# An antibody Fv against a Halobium UPF0058 family protein

A binder at this site must cover exposed hydrophobic side chains while accommodating the acidic ones among them, which are costly to strip of water. The target is a UPF0058 family protein from Halobium, possibly a single domain of it, and the site spans helices and a loop. All structures and binding changes here are computed, not measured.

Target sequence: MNKTELLHLHGLLVTVADDLRDEGVLTVADLEPYFELEVTPVALQASRSDHERAVQTLAAAISERIAAFASDGRDQPEQAVG

Starting Fv: VH: QVQLQESGPGLVKPSETLSLTCTVSGGSVSSSDDLWGWIRQPPGKGLEWIGSIFFSGRTLYNPSLKSRVTISVDTSKNQFSLKMNSMTAADTAVYYCARGNSHLGRVLDLGGMGGIDYWGQGTLVTVSS VL: QSALTQPPSVSGAPGQRVAISCTGSSANIGAGTYVHWYQQLPRTAPKLLIYGNDKRASGVPDRFSGSQSGTSASLVITGLQPEDEADYFCQSTDLNLIAAVFGTGTKVTVL

Predicted starting complex, target first:
């Protein structure tokens, strides 16, 4: 994936994180590893590999929280397998 | 209702270290959805963000101050603190502690302070011989 | 000191409309962050007035409104009242600096 494609994906994942925070799925604590990288979607001077790491970190935080949220069975008993 | 109160010395000598503490009541510094931070205002001038701390102890600092600032949290006392080394006359200001409410902002607002919904009353720190 | 530019002062008679501009850059306004506004009454701490570009904080009268367009934001006070005499600061997040940034501040004077 080239840098331009990574920049678009980085911005998209931030939008997904915004939506999940609005729904109460994602918290500030879940996003701390992302903020520690100090790389944002508008950091055009940051390298391709910096944006790739930001994308991977943000995607991992989103994926782990979605998996944990679903396994807790919170307010979704007919969807819970447990 | 959340309340914040700054405490510390009002006079600091040049080259010495400023140490301030913010005591939080009506809320918890351990909240996973809040940021806690320090902002200063020189007399008659504007506001400058110094830095923020998350409940985990992770910090963000103003790049212009980062080399001489440390913010920490003490969850057992429900407090967070500011240390600023190498004080000069230019550092004379009112220092505010504050809470950033993450739900007033978007994710990227958390790269600083988010929306600040509670401020302490402020404490004047004068740097003078 | 700050990355956001505001006029140093604006004034109006009671009942008039005043507007305060907040000018930034593509890194700090319109880049996926919000602009917040604070009112600072004389000799007091700042208080949240507008958050999320255009939402009023609890207890703030509807004569206060905010907006954001391009790399600028605006605070409008309609029906200006004597108690609105204060300093007003905008605030955003700069995504290149990774920092909260405040506007230079605007003193509103009620004539």
């Amino acid at each position: 994936m080239n840098k331009t494609e990574l920049l678009h994906l980085h911005g998209l994942l931030v939008t997904v994180a915004d939506d999940l925070r609005d729904e109460g799925v994602l918290t500030v604590a879940d996003l701390e590893p992302y903020f520690e990288l100090e790389v944002t979607p508008v950091a055009l001077q940051a390298s391709r590999s910096d944006h790739e790491r930001a994308v991977q970190t943000l995607a991992a935080a989103i994926s782990e929280r979605i998996a944990a949220f679903a396994s807790d069975g919170r307010d979704q008993p007919e969807q819970a397998v447990g | 209702q959340v309340q914040l109160q700054e405490s510390g010395p009002g006079l600091v000598k040049p080259s010495e270290t400023l140490s301030l503490t913010c005591t939080v009541s009506g809320g918890s510094v351990s909240s996973s959805d809040d940021l806690w931070g320090w902002i200063r205002q020189p007399p008659g001038k504007g506001l400058e963000w110094i830095g923020s701390i998350f409940f985990s102890g992770r910090t963000l600092y103003n790049p212009s101050l980062k080399s001489r600032v440390t913010i920490s949290v003490d969850t057992s006392k429900n407090q967070f603190s500011l240390k600023m080394n190498s004080m000069t006359a230019a550092d004379t200001a009112v220092y505010y502690c504050a809470r950033g409410n993450s739900h007033l902002g978007r994710v990227l607002d958390l790269g600083g302070m988010g929306g600040i919904d509670y401020w302490g009353q402020g404490t004047l720190v004068t740097v003078s011989s | 000191q700050s990355a956001l530019t505001q006029p140093p002062s604006v004034s109006g008679a009671p009942g008039q409309r005043v507007a305060i501009s907040c000018t930034g850059s593509s890194a700090n306004i319109g880049a996926g962050t919000y602009v917040h506004w604070y009112q600072q009454l004389p000799r007091t701490a700042p208080k949240l007035l507008i958050y999320g570009n255009d939402k009023r904080a609890s207890g703030v009268p509807d004569r206060f409104s905010g907006s954001q367009s391009g790399t600028s934001a605006s605070l409008v006070i309609t029906g200006l009242q004597p108690e609105d005499e204060a300093d007003y600061f905008c605030q955003s997040t700069d995504l290149n600096l990774i920092a909260a940034v405040f506007g230079t501040g605007t003193k509103v004077t009620v004539l």

Numbering is sequential along each chain, and binder residues are marked VH or VL.

## 1. VH Asp33 to Leu, VL Asn96 to Asp

VH Asp33 hydrogen-bonds to the backbone of target Val28, and VL Asn96 grazes target Val42 and Ala43. The predicted binding call is no change, so the starting design remains the running best. The leucine rests against target Thr27, perhaps offsetting the lost bond.

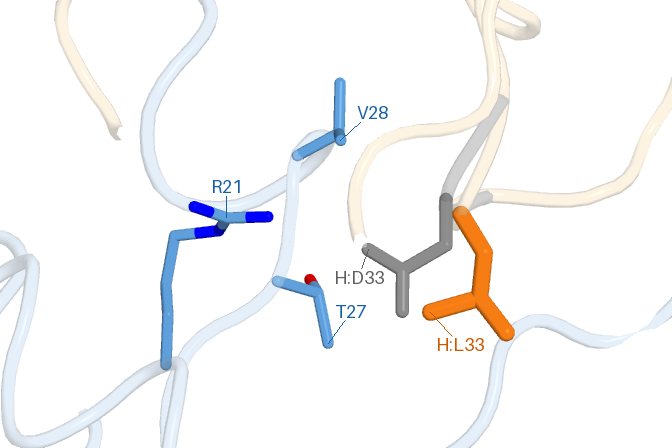
VH Asp33 to Leu near target Arg21, Thr27 and Val28, with the old side chain gray, the new one orange and the target blue. These views use one predicted model apiece and draw its polar contacts as dashes; the text counts only contacts that most of the models share.

## 2. VL Leu95 to Phe

VL Leu95 lies against target Thr40 and Val42, and its backbone hydrogen-bonds to Thr40. The swap is expected to weaken binding and is dropped. Phenylalanine touches both residues without that bond; a rigid ring may fit this loop less well than leucine.

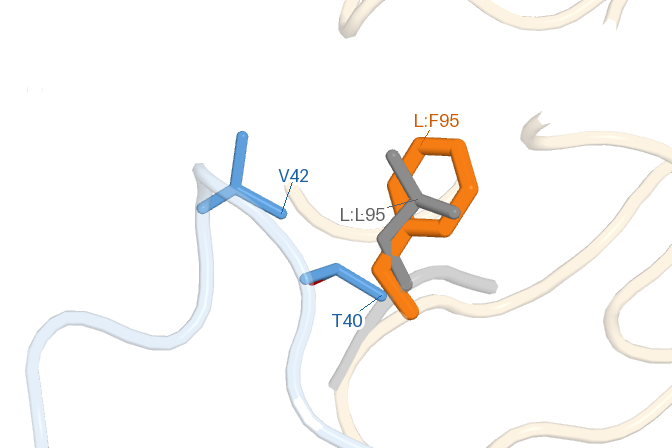
VL Leu95 to Phe beside target Thr40 and Val42.

## 3. VH Val107 to Ile

VH Val107, in CDR-H3, nestles among target Val14, Ala17, Asp18, Arg21, Leu31 and Phe35, with a backbone hydrogen bond to Asp18. With isoleucine, the binder is predicted to grip better and becomes the running best. It reaches no new partner, so the contacts leave the gain unexplained, though the extra carbon may fill this largely hydrophobic hollow more fully.

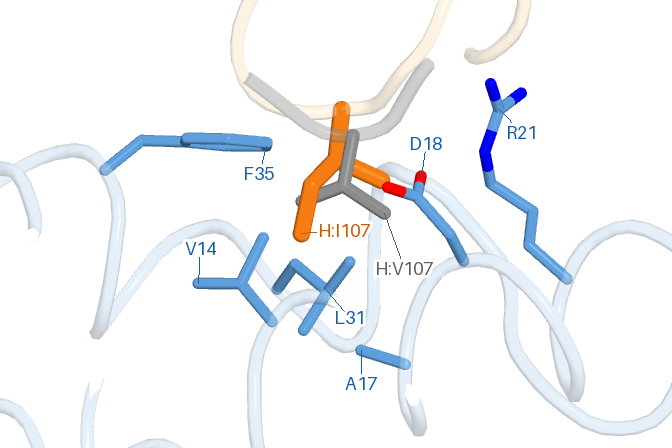
VH Val107 to Ile among target Val14, Ala17, Asp18, Arg21, Leu31 and Phe35.

## 4. VH Ile107 to Glu

VH Ile107 occupies that hollow, next to target Asp18. The modelled mutant complex binds far less tightly than the running best, so isoleucine stays. Glutamate keeps most contacts but puts a carboxylate among nonpolar groups and near Asp18. Desolvation and repulsion probably both count against it.

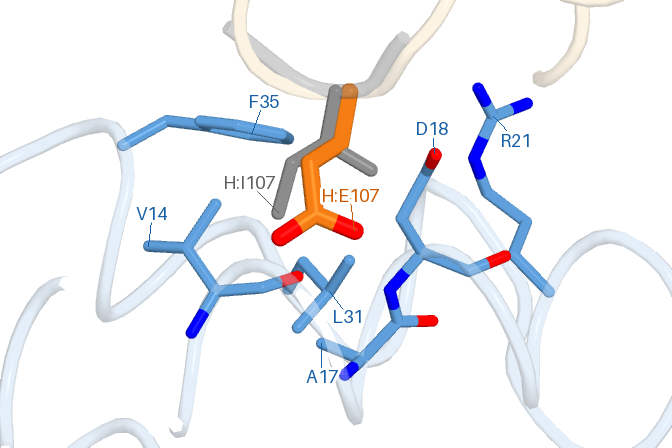
VH Ile107 to Glu among target Val14, Asp18, Leu31 and Phe35.

## 5. VH Leu110 to Gly, VH Gly111 to Phe

VH Leu110 contacts target Val28 and Phe35, while VH Gly111 has no steady partner. Predicted affinity rises, and both swaps enter the running best. The glycine only brushes target Phe35, but the new ring meets Tyr34, Phe35 and Thr40. Moving bulk along the loop may cover this aromatic patch better, although neither swap is tested alone.

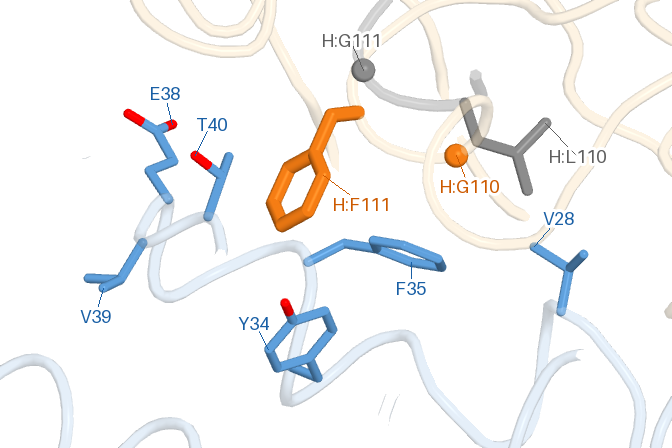
VH Leu110 to Gly and Gly111 to Phe near target Val28, Tyr34, Phe35 and Thr40.

## 6. VH Ser56 to His, VL Asn96 to Ser

VH Ser56 hydrogen-bonds to target Glu32, and VL Asn96 skims target Val42 and Ala43. The computed binding call is no change, and neither swap is kept. Histidine still bonds to Glu32 and also reaches target Ala29, while the serine remains peripheral. A small donor seems sufficient for this glutamate.

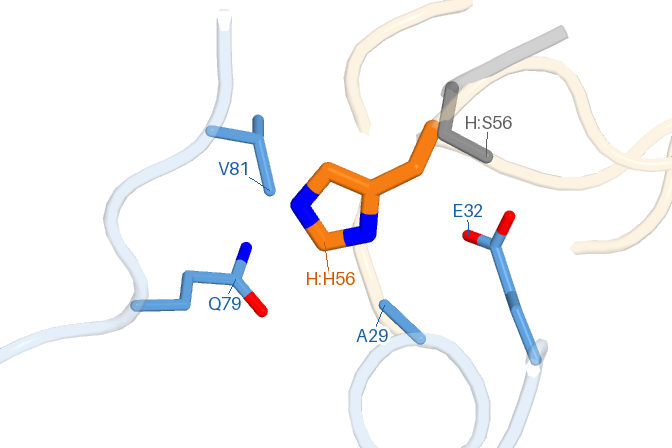
VH Ser56 to His beside target Ala29 and Glu32.

## 7. VH Ser56 to Thr, VH Phe111 to Trp

VH Ser56 bonds to target Glu32; VH Phe111 covers target Tyr34, Phe35 and Thr40. The pair is expected to leave binding as is and is set aside. Threonine preserves the bond, while tryptophan extends to target Glu38 and Val39 and bonds to the Phe35 backbone. Contacts lost in CDR-H2 may cancel these additions.

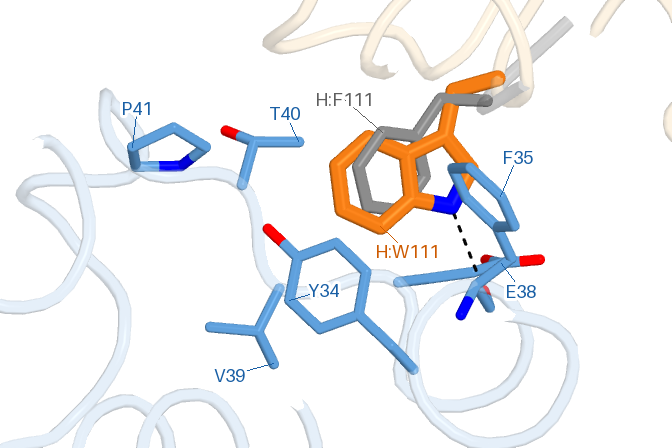
VH Phe111 to Trp near target Tyr34, Phe35, Glu38, Val39 and Thr40.

## 8. VH Arg58 to Lys

VH Arg58 lies along target Glu32 and Glu36, forming a salt bridge with the latter. With lysine, the modelled grip is about the same, and arginine stays. The bridge survives, suggesting that either cation serves here.

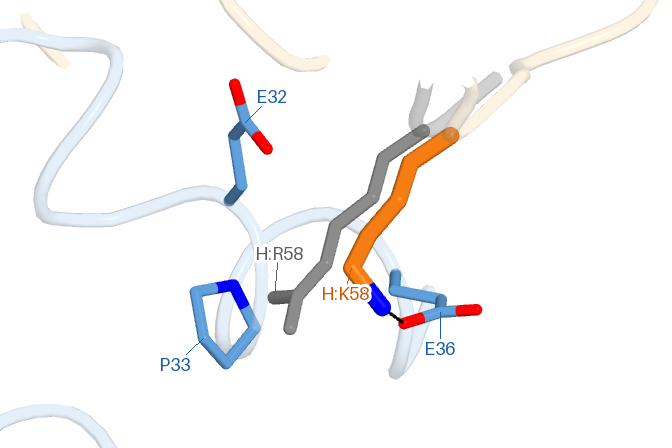
VH Arg58 to Lys near target Glu32 and Glu36.

## 9. VH Leu60 to Lys

VH Leu60 makes only glancing contact with target Glu38. The mutant complex is predicted to bind about as tightly as the running best, which stands. Lysine gains a salt bridge to Glu38 and a hydrogen bond to the target Phe35 backbone, but these may merely repay the cost of displacing water.

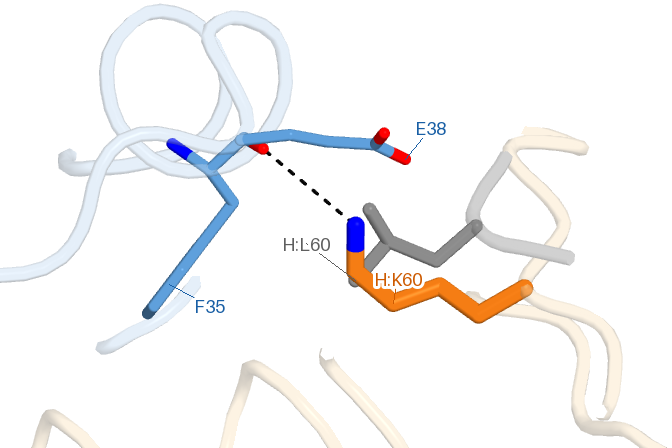
VH Leu60 to Lys beside target Phe35 and Glu38.

## 10. VH Gly110 to Arg, VH Phe111 to Tyr

VH Gly110 brushes target Phe35, and VH Phe111 sits on the aromatic patch. Computed affinity stays level, and neither swap carries forward. Arginine forms a salt bridge with target Glu32, while tyrosine bonds to the Phe35 backbone but leaves Tyr34. VH Ser56 loses its bond to Glu32, so the mutant may simply exchange interactions.

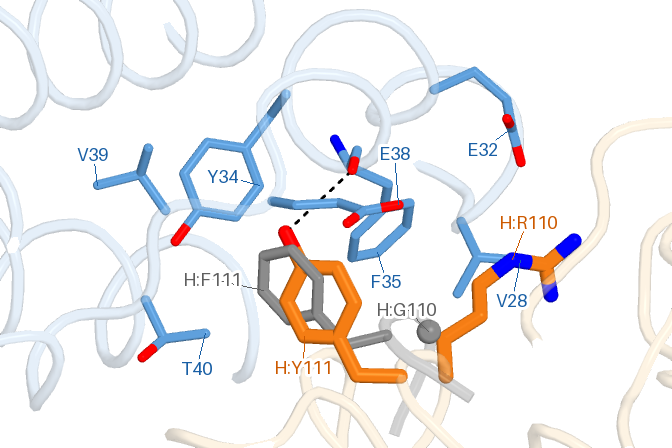
VH Gly110 to Arg and Phe111 to Tyr near target Glu32, Tyr34 and Phe35.

## 11. VL Leu95 to Tyr

VL Leu95 still rests against target Thr40 and Val42. The predicted binding call for tyrosine is a loss, so leucine stays. Both contacts and the backbone bond persist, though VL Ile98 slips off Thr40. Ring shape is a plausible culprit.

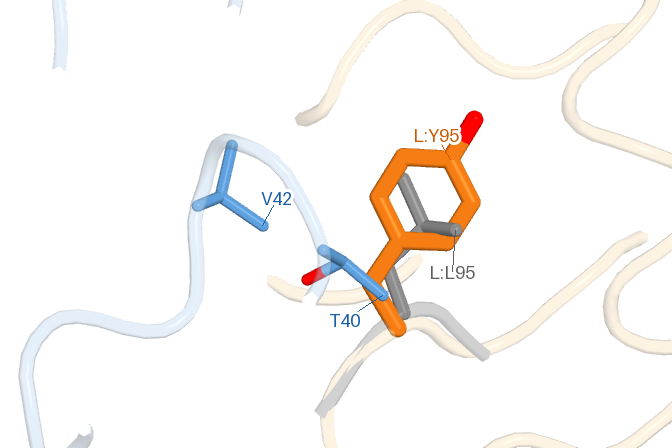
VL Leu95 to Tyr beside target Thr40 and Val42.

## 12. VL Leu95 to Phe

This swap returns on the updated running best, where VL Leu95 has the same partners, target Thr40 and Val42. It is expected to weaken binding and is dropped again. This time the backbone bond survives, so its loss cannot be the common explanation. The aromatic mutants together suggest a shape preference that the contacts do not reveal.

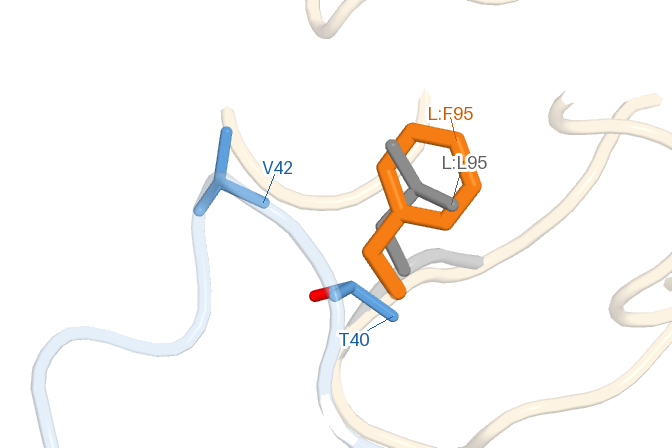
VL Leu95 to Phe against target Thr40 and Val42.

## 13. VH Ser32 to Thr, VH Phe55 to Trp

VH Ser32 grazes target Thr27 and Ala29, and VH Phe55 leans on Ala29. The mutant is predicted to grip about the same and is not kept. Both new residues contact Ala29, and tryptophan also reaches target Glu32. This edge apparently tolerates bulk without rewarding it.

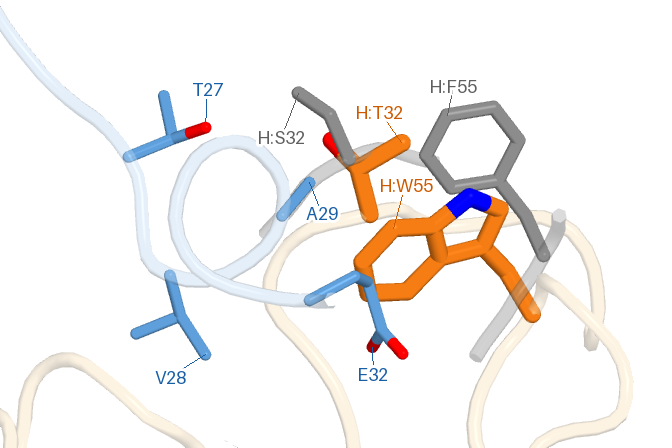
VH Ser32 to Thr and Phe55 to Trp near target Thr27, Ala29 and Glu32.

## 14. VH Leu108 to Ser, VH Phe111 to Val

VH Leu108 contacts target Val14 and Pro41; VH Phe111 covers target Tyr34, Phe35 and Thr40. The modelled complex binds far less tightly than the running best, and both swaps are discarded. Serine loses the leucine's partners, and valine retains only Phe35. Reduced hydrophobic burial is the likely cause, with each swap's share unknown.

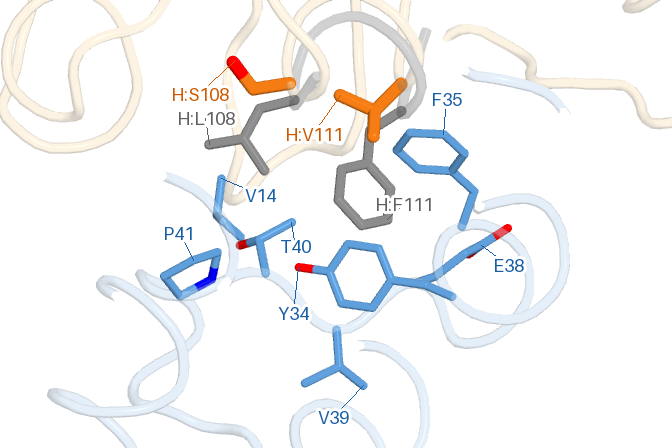
VH Leu108 to Ser and Phe111 to Val near target Val14, Tyr34, Phe35, Thr40 and Pro41.

## 15. VH Arg106 to Trp, VH Gly110 to Ser

VH Arg106 forms a salt bridge with target Asp18, and VH Gly110 skims target Phe35. Predicted affinity falls, leaving the running best unchanged. Tryptophan lies against target Val14 and Asp18 but cannot pair with the charge, while serine settles against Phe35. The missing bridge is a likely cause, though the serine may contribute.

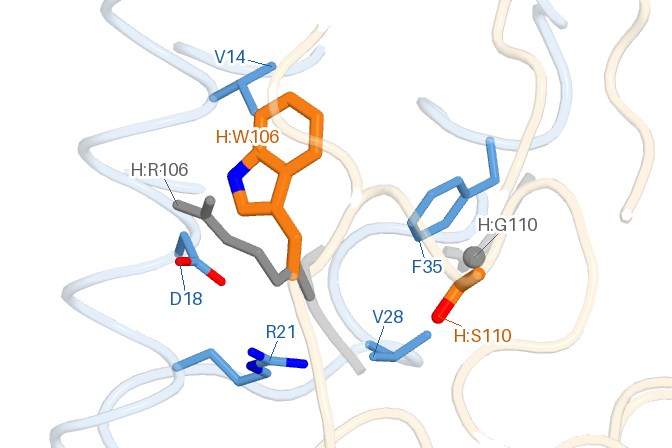
VH Arg106 to Trp and Gly110 to Ser near target Val14, Asp18 and Phe35.

## 16. VH Leu35 to Ala, VH Asp109 to Glu

Neither VH Leu35 nor VH Asp109 steadily touches the target. The computed binding call is a gain, and both swaps join the running best. The new residues make no steady contact either, and small shifts around target Glu32 do not explain the result. An indirect effect on loop shape is possible.

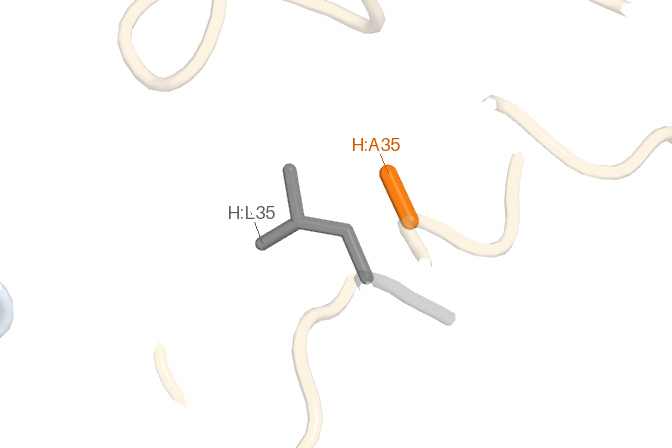
VH Leu35 to Ala, with no target residue close enough to draw.

## 17. VH Phe111 to Val, VL Asn96 to Ile

VH Phe111 now contacts target Tyr34, Phe35, Glu38 and Thr40, while VL Asn96 grazes target Val42, Ala43 and Gln45. The pair is expected to weaken binding and is dropped. Isoleucine settles against Val42, but valine loses Tyr34 and Glu38. Other VL Asn96 swaps appear in neutral mutants, so suspicion falls on the missing ring.

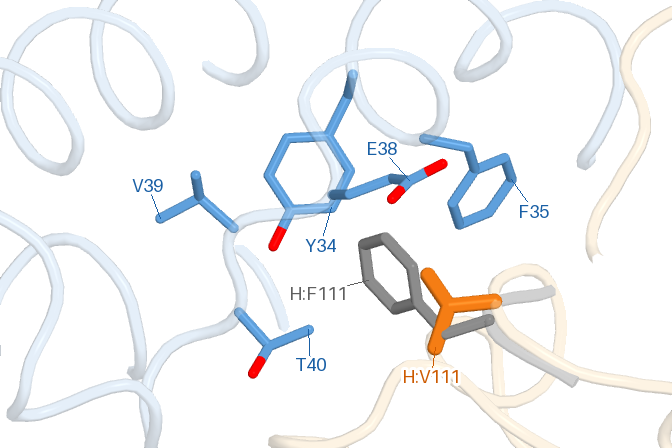
VH Phe111 to Val near target Tyr34, Phe35, Glu38 and Thr40.

## What the target wants from a binder

The overall best is mutant 16, with a confidently modelled interface and predicted binding far better than the start. It carries VH Leu35 to Ala, Val107 to Ile, Asp109 to Glu, Leu110 to Gly and Gly111 to Phe.

Final Fv: VH: QVQLQESGPGLVKPSETLSLTCTVSGGSVSSSDDAWGWIRQPPGKGLEWIGSIFFSGRTLYNPSLKSRVTISVDTSKNQFSLKMNSMTAADTAVYYCARGNSHLGRILEGFGMGGIDYWGQGTLVTVSS VL: QSALTQPPSVSGAPGQRVAISCTGSSANIGAGTYVHWYQQLPRTAPKLLIYGNDKRASGVPDRFSGSQSGTSASLVITGLQPEDEADYFCQSTDLNLIAAVFGTGTKVTVL

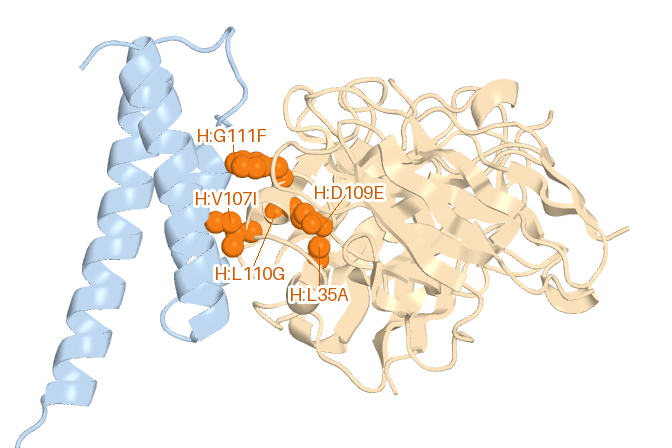
The final complex, with the target pale blue, the binder pale orange and side chains that differ from the start as orange spheres.

The predictions favor a hydrophobic CDR-H3 core: isoleucine at VH 107 beside target Ala17 and Leu31, leucine at VH 108 against target Val14 and Pro41, and an aromatic ring at VH 111 over target Tyr34 and Phe35. Evidence for the last two comes from paired swaps. Leucine is favored at VL 95, against target Thr40 and Val42.

Around that core, the predictions support keeping VH Arg106 paired with target Asp18, with a hydrogen-bond donor at VH 56 and a cation at VH 58 facing target Glu32 and Glu36. Further salt bridges and bulk at the rim bring no predicted gain. The models argue against an acid at VH 107, aromatic rings at VL 95, and mutants that shrink the side chains at VH 108 and 111.